# Fitting an antibody to a YolD-like protein

How can antibody loops cover a surface that mixes greasy and polar chemistry? The target, a YolD-like family protein from Hymenobacteraceae (possibly one domain of it), presents aromatic and aliphatic side chains among hydroxyls, amides and an arginine. A binder must shield the nonpolar parts from water without leaving buried polar groups unpaired. All structures and binding effects described here are computed predictions, not measurements.

Target sequence: MQTYLNTIPIVEKEQIPALHFGKEDVLTDPEARKRRMWDLNRATSLGNVYQGKVEITFQTADGEQRRVDTTVWAVDEKYMTLKAGCSIPVTSIIGIEFF

Starting antibody Fv: VH: QVQLVQSGAEVKKPGSSVKVSCKASGGSIDLDVISWVRQAPGQGLEWMGWIFPGFDITNYAQKFQGRVIITADESSNTAYMELNSLKSEDTAVYYCAKLSLLKGPTGTLFNAFVLNIWGQGTMVTVSS VL: DIVLTQTPLSLPVSLGDQASISCRSSQSLVNPFGNSSLHWYLQKPGQSPKLLIYKASTRYSGVPDRFSGSGSGTDFTLKISRVEAEDLGVYFCSQTLQGKPITFGAGTKLELK

Folding the sequences together gives this model.
């Protein structure tokens, strides 16, 4: 488990449908984008096989960052789907932390 | 596509141990789960356990808990299954298999985890 | 553990026959998205199992359309519309319901009369 000293607020997954996301990818480095997708696929496997939680850091349209601790159920090229069925655009995801 | 190649057949005495290797090629094992399944002669399939190599998480079937050790070496892209305190009833073909995420035809929100890539099998014979 | 009961255990056929194999689960295999985590395999002599159908009814890549799967929840069926020589062997159902040990049916041997 990774302990994190920062001010990025944690939100509940039930709050996510009310959030608004930007259109541009928050990551500009192509290698960072590849690493993100690799981590998302690992998180999806963890969630489906082990029900393991991860922490997702993402950015809303206003430029603010938030974190959610949850199980990742599915991911495709556009969206990551969490437990309970809500989704975050892949392009709004900054990083994934594994416990 | 990932391919799984297993170590060769083994003949063992009761009370000894066996360690079977399963090398993946054509992809990394870190994205998926490696399961071990055995099949005694003329019998059905029996799941023994799995490992998720990237997280070093294992899960063992209750029947094998305490006798089986499943490991992986990410640098060699190889998974291992060690079965201890062998008995004659452990005579079987041992398979490694990849538990893979298979997407729906339209990229739907739900994917299925399925044993879709199997090694060729390793015959382990336990006899005195 | 989830028990999968296959019937029949042996199914003699003539080439060209329709074949039907049943798999019954001791508990529901429906996941939160409404799909059943039930899969079908064919194992020919001396070979590893090969995936035919996953999620009860989705054909795996390269599987001929004479194979079809149906059912949901606890009762599932694999059908072969016209049996060919390449279809002979042992058929297994298997489940991968999240959070449960993986289990297999005992198998159904499809063989010539």
């Amino acid at each position: 488990m990774q302990t994190y000293l920062n001010t990025i607020p944690i939100v509940e997954k039930e709050q996510i449908p009310a959030l608004h996301f930007g259109k541009e990818d928050v990551l500009t480095d192509p290698e960072a984008r590849k690493r993100r997708m690799w981590d998302l696929n690992r998180a999806t496997s963890l969630g489906n096989v082990y029900q393991g939680k991860v922490e997702i850091t993402f950015q809303t349209a206003d430029g603010e960052q938030r974190r959610v601790d949850t199980t990742v159920w599915a991911v495709d090229e556009k969206y990551m789907t969490l437990k309970a069925g809500c989704s975050i655009p892949v392009t709004s995801i900054i990083g994934i932390e594994f416990f | 596509q990932v391919q799984l190649v297993q170590s060769g057949a083994e003949v063992k005495k009761p009370g000894s141990s066996v360690k079977v290797s399963c090398k993946a090629s054509g992809g990394s094992i870190d994205l998926d789960v490696i399961s071990w399944v055995r099949q005694a002669p003329g019998q059905g399939l029996e799941w023994m356990g799995w490992i998720f190599p990237g997280f070093d998480i294992t899960n063992y079937a209750q029947k094998f808990q305490g006798r089986v050790i499943i490991t992986a070496d990410e640098s060699s892209n190889t998974a291992y299954m060690e079965l201890n305190s062998l008995k004659s009833e452990d005579t079987a073909v041992y398979y490694c298999a990849k538990l893979s995420l298979l997407k729906g035809p339209t990229g739907t929100l739900f994917n299925a985890f399925v044993l879709n890539i199997w090694g060729q099998g390793t015959m382990v014979t336990v006899s005195s | 553990d989830i028990v999968l009961t296959q019937t029949p255990l042996s199914l003699p056929v003539s080439l060209g026959d329709q074949a039907s194999i049943s798999c019954r689960s001791s508990q529901s295999l429906v996941n939160p998205f409404g799909n059943s985590s039930l899969h079908w395999y064919l194992q020919k002599p001396g070979q590893s199992p090969k995936l035919l159908i996953y999620k009860a009814s989705t054909r795996y890549s390269g599987v001929p359309d004479r194979f079809s799967g149906s059912g949901s929840g606890t009762d599932f069926t694999l059908k072969i519309s016209r049996v060919e020589a390449e279809d002979l062997g042992v058929y297994f159902c298997s489940q991968t319901l999240q959070g449960k040990p993986i289990t297999f049916g005992a198998g159904t041997k499809l063989e010539l009369k």

The prefixes H: and L: mark the heavy and light chains, and unprefixed residues belong to the target. Numbering is sequential along each chain and follows no antibody scheme.

The site is largely helical from Trp38 to Tyr50, with a strand at Trp73 to Val75 and loop residues such as Gln51 and Phe98. Each variant is built on and compared with the reference, the best design so far, which is initially the starting Fv.

## 1. H:Phe52Trp and H:Ile57Val

Together, H:Phe52Trp and H:Ile57Val are predicted to weaken binding. In the reference, these CDR-H2 residues cover helical surface: H:Phe52 lies against Ser45 and Leu46, and H:Ile57 against Tyr50. The variant cannot be placed reliably on the target. The larger ring may crowd the helix, or the shorter valine may leave Tyr50 exposed. Neither mutation is kept.

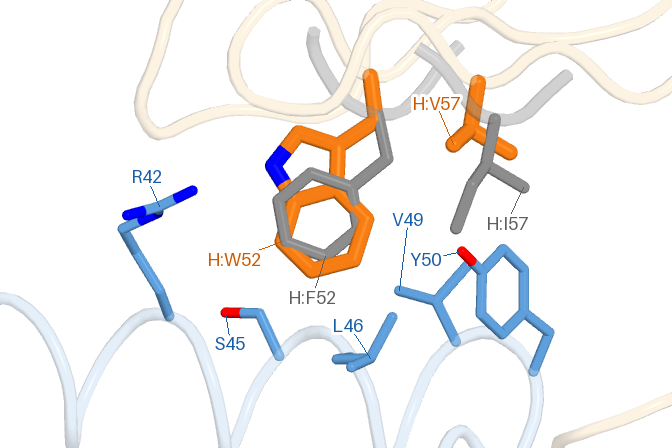
H:Phe52Trp and H:Ile57Val near Arg42, Ser45, Leu46, Val49 and Tyr50, with old side chains gray, new ones orange and target residues blue. These views use one predicted model apiece and draw its polar contacts as dashes; the text counts only contacts that most of the models share.

## 2. H:Leu99Ile and H:Leu109Ser

The CDR-H3 pair H:Leu99Ile and H:Leu109Ser is predicted to be harmless, with no gain to justify keeping it. H:Leu99 grazes Val49, whereas isoleucine makes no lasting contact. H:Leu109 rests on Thr81, whereas serine only brushes Ala74. The leucine contacts seem to contribute little in this design.

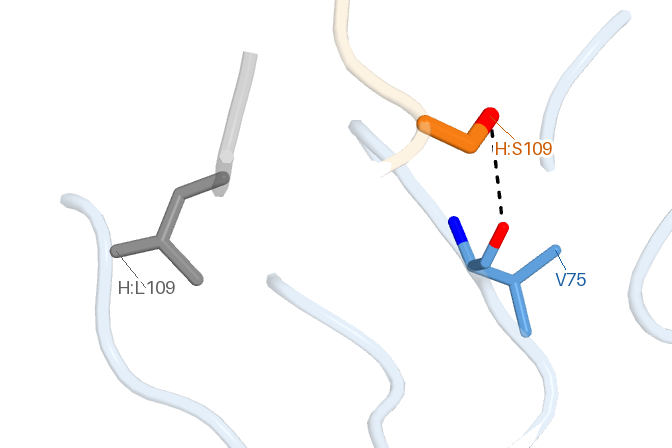
H:Leu109Ser near Val75, with the old binder laid onto the new pose.

## 3. L:Pro32Thr

L:Pro32Thr leaves predicted binding about the same. The proline ring in CDR-L1 sits against Trp73, which threonine hardly reaches. Proline pairs well with aromatic faces, but this contact appears dispensable. The reference is unchanged.

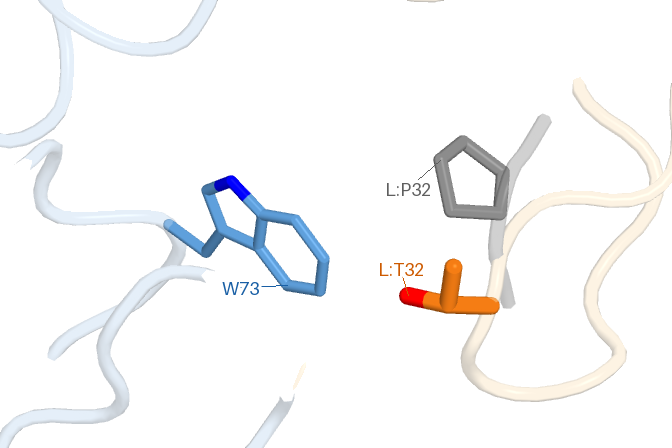
L:Pro32Thr beside Trp73.

## 4. H:Ile57Thr and L:Gly99Arg

Combining H:Ile57Thr with L:Gly99Arg gives a predicted loss, and no dependable model of the complex emerges. Threonine puts a hydroxyl where isoleucine offers hydrocarbon to Tyr50. In CDR-L3, arginine adds bulk and charge where glycine just skims Gln51. Either could be responsible, and both are dropped.

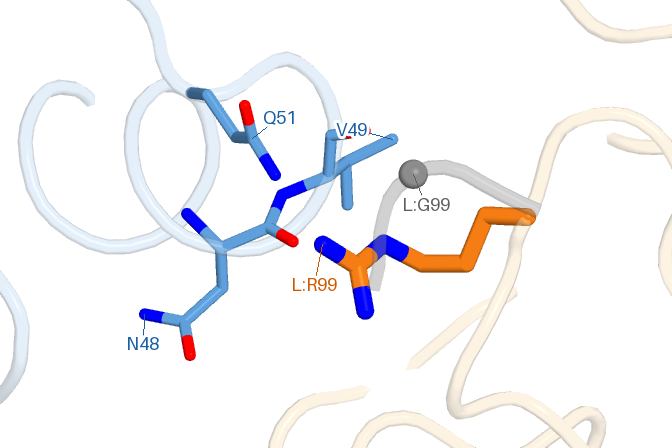
L:Gly99Arg near Asn48, Val49 and Gln51, with the variant laid onto the earlier design's pose.

## 5. H:Trp50Leu

H:Trp50Leu is expected to hurt binding. The indole in CDR-H2 lies against Val49 and Tyr50, and with leucine the binding pose becomes uncertain. Leucine probably covers less of this surface while offering no polar interaction in exchange. Tryptophan stays.

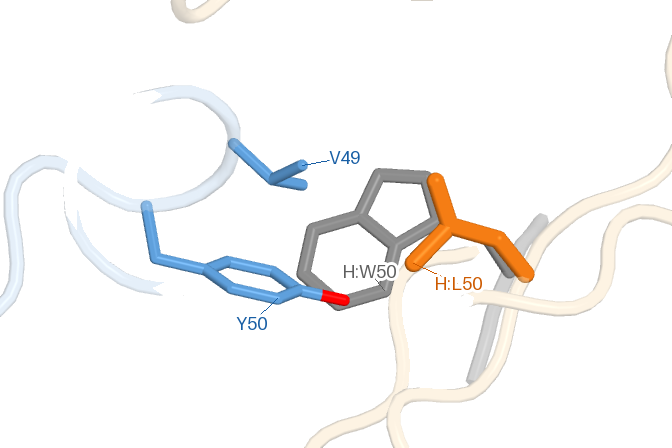
H:Trp50Leu beside Val49 and Tyr50.

## 6. H:Leu31Phe

Predicted binding is essentially unaffected by H:Leu31Phe. Both side chains contact Trp38 and Arg42 from CDR-H1. There is evidently room for a ring, but aromatic character brings no apparent benefit, even beside tryptophan and arginine. Leucine is retained.

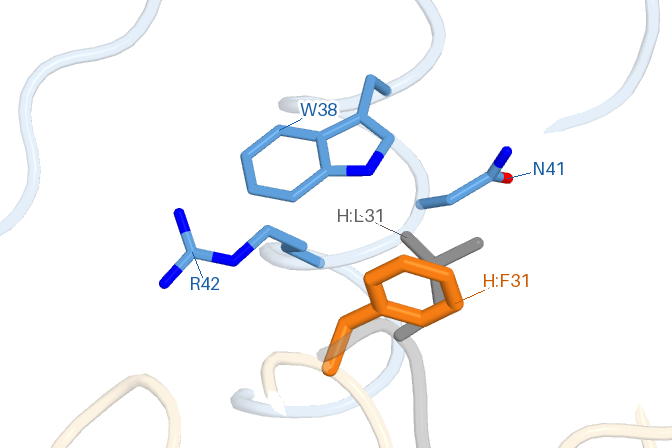
H:Leu31Phe near Trp38, Asn41 and Arg42.

## 7. H:Phe110His

H:Phe110His is predicted to be neutral and is not carried forward. Neither ring holds a persistent contact with the target, which probably explains why this CDR-H3 position tolerates a more polar residue.

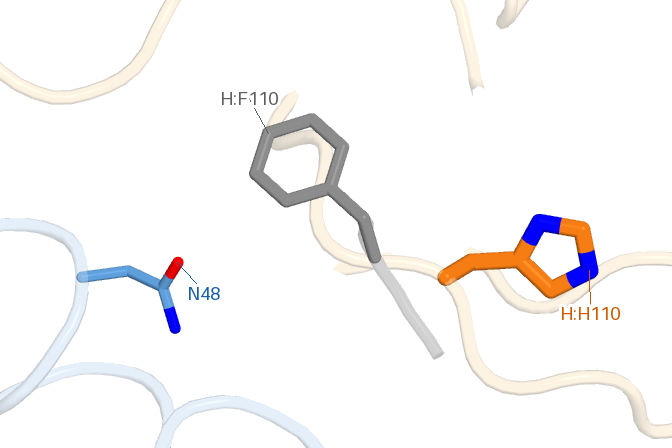
H:Phe110His near Asn48.

## 8. H:Asp30Leu and H:Trp50Gln

H:Asp30Leu with H:Trp50Gln is predicted to strengthen binding, and this variant becomes the reference. In CDR-H1, leucine takes over aspartate's contact with Trp38, setting hydrocarbon in place of a charge against the indole. H:Gln50 trades tryptophan's nonpolar contact with Val49 and Tyr50 for a hydrogen bond to Tyr50.

The neighbors adjust too. H:Asn59 now hydrogen-bonds to Tyr50 and H:Phe52 leans against it, although L:Gln98 loses its bond to the Gly47 backbone. Glutamine may supply a polar partner that leucine could not in variant 5, but its effect cannot be separated from that of H:Leu30.

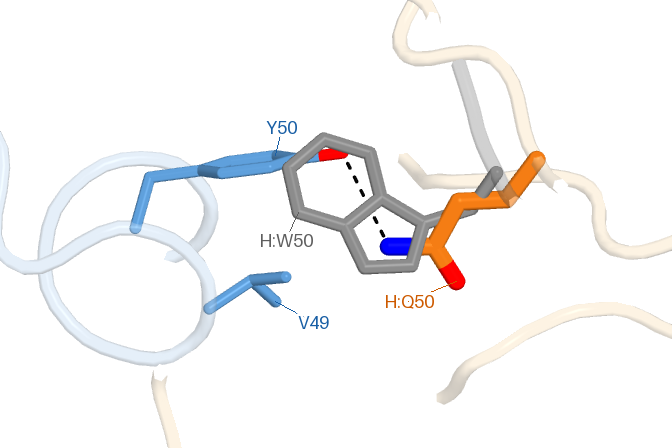
H:Trp50Gln beside Val49 and Tyr50.

## 9. H:Val33Pro and L:Leu97Gly

Little predicted change follows from H:Val33Pro and L:Leu97Gly. Proline preserves valine's contact with Val49 from CDR-H1, while neither residue at L:97 engages the target consistently. New hydrogen bonds link H:Asp32 to Ser45 and the L:Gly99 backbone to that of Val49. Added bonds need not yield a net gain, and the reference stands.

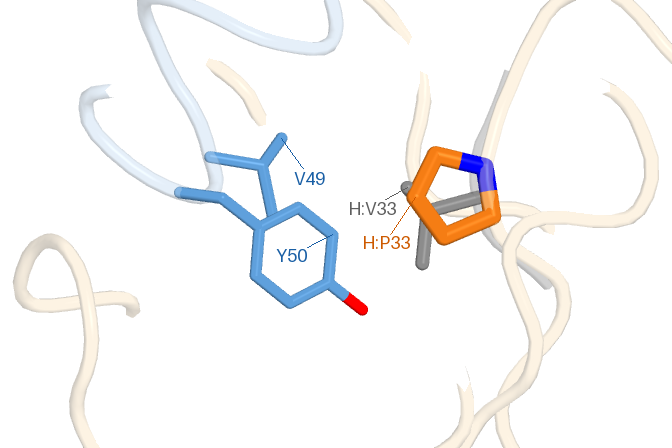
H:Val33Pro beside Val49 and Tyr50.

## 10. H:Val33Trp

H:Val33Trp is predicted to diminish binding sharply and is discarded. Valine fits against Val49, but the tryptophan variant has no trustworthy pose. A space that accepts valine or proline is probably too small for an indole.

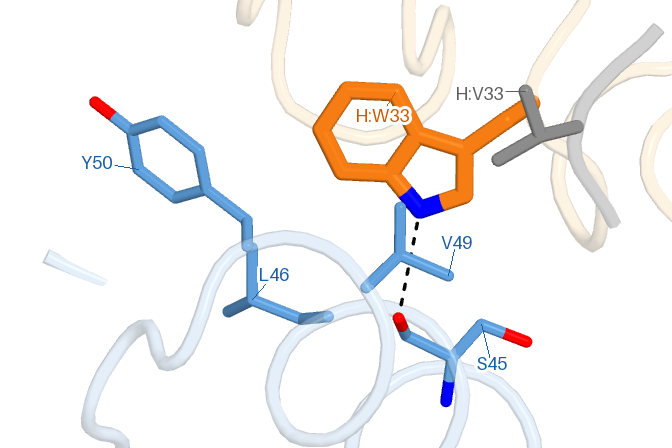
H:Val33Trp near Ser45, Leu46, Val49 and Tyr50.

## 11. H:Ser28Thr and H:Phe52Met

The mutations H:Ser28Thr and H:Phe52Met are together predicted to be harmful. Threonine still touches Trp38, and methionine still reaches Ser45, Leu46 and Tyr50. Elsewhere, H:Leu99 loses Val49, while L:Pro32 regains Trp73 and L:Gln98 its bond to the Gly47 backbone.

These contacts do not readily explain the loss. A flexible methionine may fill the space less well than a flat ring, though the threonine could also matter. Neither is adopted.

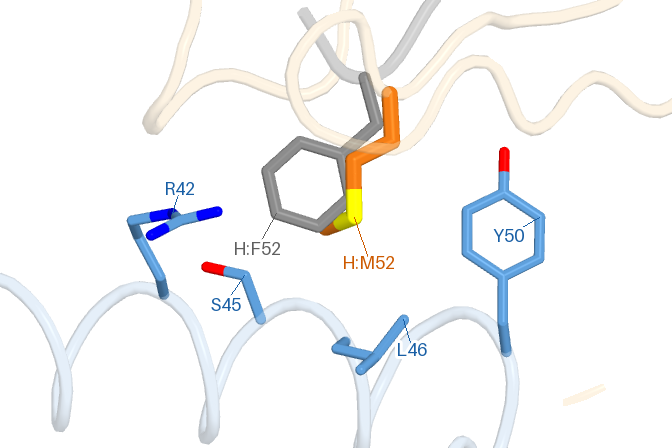
H:Phe52Met near Arg42, Ser45, Leu46 and Tyr50.

## 12. H:Phe52Trp

On its own, H:Phe52Trp produces a large predicted loss. Phenylalanine nestles against Ser45, Leu46 and Tyr50, whereas tryptophan leaves the complex without a credible arrangement. The larger ring probably does not fit, which could also account for variant 1. Phenylalanine remains.

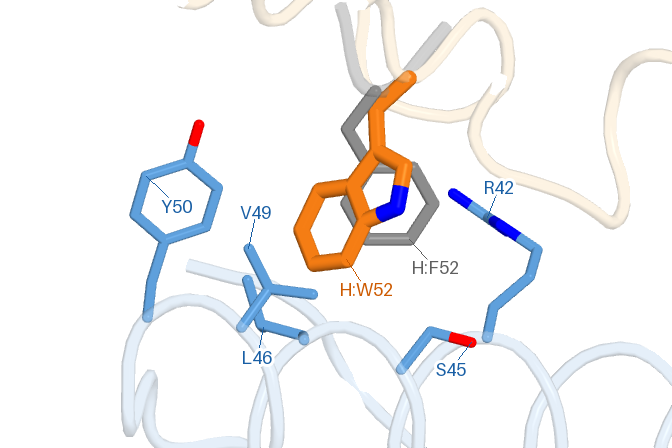
H:Phe52Trp near Arg42, Ser45, Leu46, Val49 and Tyr50.

## 13. H:Leu31Met

H:Leu31Met is predicted to boost binding and enters the reference. Like the leucine it replaces, methionine contacts Trp38, Asn41 and Arg42, although leucine's backbone hydrogen bond to Ser45 is absent from this model. No new contact explains the gain. An unbranched, flexible chain may follow this surface more closely than either leucine or phenylalanine.

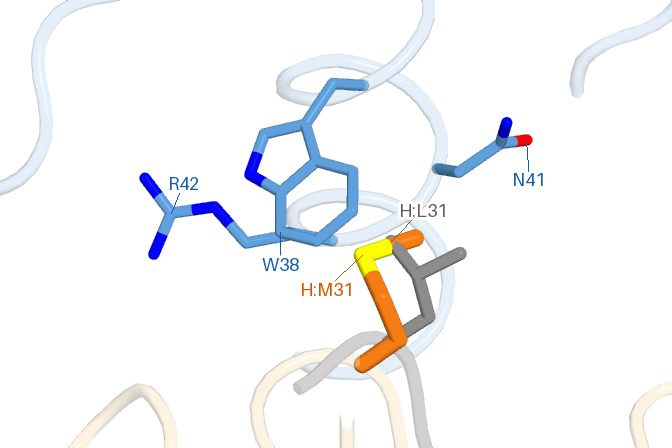
H:Leu31Met beside Trp38, Asn41 and Arg42.

## 14. H:Val33Pro, H:Leu101Val and H:Leu109Ala

The combination of H:Val33Pro, H:Leu101Val and H:Leu109Ala is expected to help binding, and all three are carried forward. Proline keeps the Val49 contact, and the bond from H:Asp32 to Ser45 appears as in variant 9, suggesting that proline shapes CDR-H1 to allow it. In CDR-H3, H:Val101 retains Thr44 and Asn48 but gives up Ser45. At H:109, a glancing contact shifts from Ala74 to Trp73.

Smaller side chains may let CDR-H3 settle more comfortably, but no mutation can be credited individually.

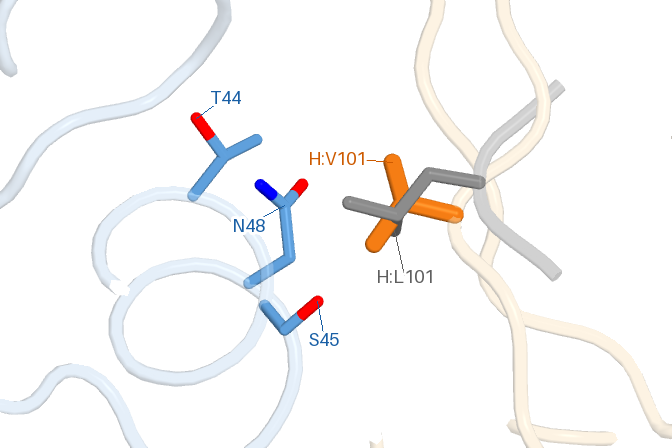
H:Leu101Val near Thr44, Ser45 and Asn48.

## 15. H:Pro33Leu and H:Asn59Ser

H:Pro33Leu with H:Asn59Ser is predicted to weaken binding greatly, so both are set aside. Leucine extends beyond Val49 to Tyr50. Serine keeps asparagine's hydrogen bond to Tyr50 but no longer lies against that residue. H:Ser28 picks up Trp38 and H:Val101 picks up Ser45, while H:Met31 loses the backbone bond to Ser45 that it makes in the current reference.

Extra bulk at H:33 may displace the loop, consistent with variant 10, though the serine may share the blame.

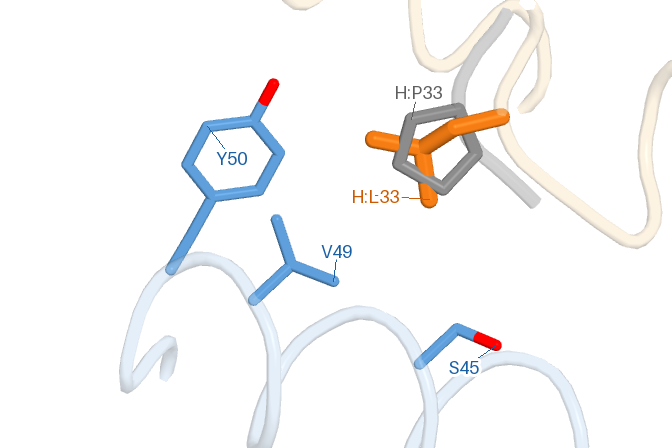
H:Pro33Leu near Ser45, Val49 and Tyr50.

## 16. H:Gln50Leu, H:Phe55Tyr and H:Phe113Trp

A large predicted loss accompanies H:Gln50Leu, H:Phe55Tyr and H:Phe113Trp, and the variant finds no convincing pose. Leucine cannot make glutamine's hydrogen bond to Tyr50. Tyrosine adds a hydroxyl to the CDR-H2 ring that meets Arg42, Leu46 and Phe98, and tryptophan enlarges the CDR-H3 ring against Asn48 and Val49. Variant 5 makes leucine a suspect without clearing the others. None is kept.

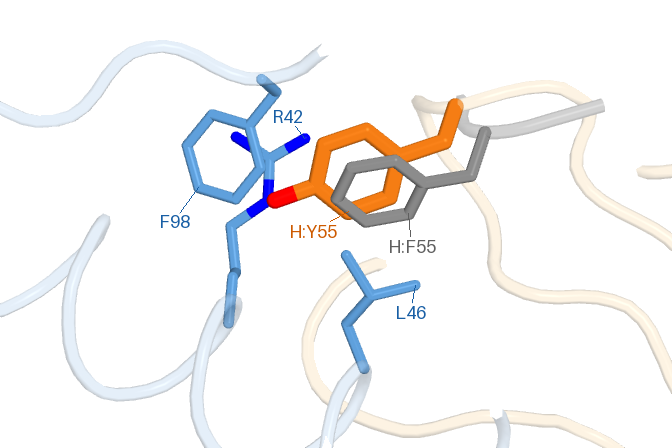
H:Phe55Tyr near Arg42, Leu46 and Phe98.

## 17. H:Asp32Thr, H:Gln50Glu and H:Ala109Pro

H:Asp32Thr, H:Gln50Glu and H:Ala109Pro together are predicted to be very harmful. Threonine reduces aspartate's hydrogen bond with Ser45 to a faint touch. Glutamate still bonds to Tyr50 and also presses against it, as H:Pro33 now does, but H:Asn59 loses hold of that tyrosine altogether. H:Pro109 meets Thr81 instead of grazing Trp73, and H:Val101 shifts from Asn48 to Ser45.

Lost hydrogen bonds and the cost of burying a carboxylate are plausible causes that cannot be separated here. The reference is unchanged.

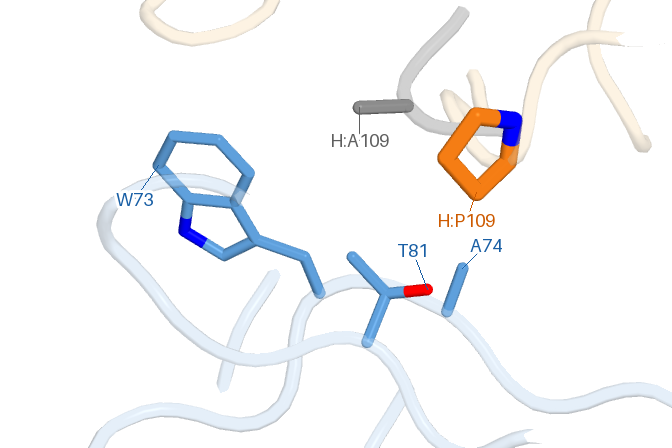
H:Ala109Pro near Trp73, Ala74 and Thr81.

## The resulting design

Variant 14 is the best overall. It carries H:Asp30Leu, H:Leu31Met, H:Val33Pro, H:Trp50Gln, H:Leu101Val and H:Leu109Ala. Its interface is modelled with confidence, and it is predicted to bind much more strongly than the starting Fv.

Final sequence: VH: QVQLVQSGAEVKKPGSSVKVSCKASGGSILMDPISWVRQAPGQGLEWMGQIFPGFDITNYAQKFQGRVIITADESSNTAYMELNSLKSEDTAVYYCAKLSVLKGPTGTAFNAFVLNIWGQGTMVTVSS VL: DIVLTQTPLSLPVSLGDQASISCRSSQSLVNPFGNSSLHWYLQKPGQSPKLLIYKASTRYSGVPDRFSGSGSGTDFTLKISRVEAEDLGVYFCSQTLQGKPITFGAGTKLELK

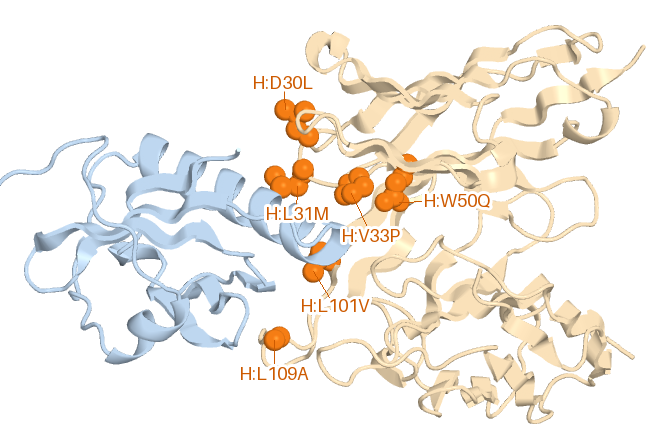
The final complex, with the target pale blue, the binder pale orange and side chains that differ from the start as orange spheres.

## What this target wants from a binder

The predictions favor closely fitted heavy-chain coverage of the helical surface from Trp38 to Tyr50. Near Trp38 and Arg42, they favor methionine at H:31, the only gain traced to a single mutation, with leucine at H:30. Val49 suits a compact residue at H:33, either proline or valine, and Ser45 takes a hydrogen bond from H:Asp32. Phenylalanines at H:52 and H:55 cover Leu46, while H:Val101 and H:Phe113 meet Asn48.

Tyr50 is best served in these models by mixed chemistry: neutral amides at H:50 and H:59 for hydrogen bonds, and H:Phe52 and H:Ile57 for nonpolar cover. Around this core, H:Lys103 and H:Asn111 bond to the backbone of Val75 and Trp73 respectively, L:Phe33 rests against Trp73, and L:Gln98 bonds to Gln51 and the Asn48 backbone. Positions H:109, H:110 and L:32 appear more tolerant.

The predictions argue most clearly against tryptophan at H:33 or H:52 and leucine at H:50. Leucine at H:33, methionine at H:52, glutamate at H:50 and smaller residues at H:57 also call for caution, though each was tested only alongside other mutations.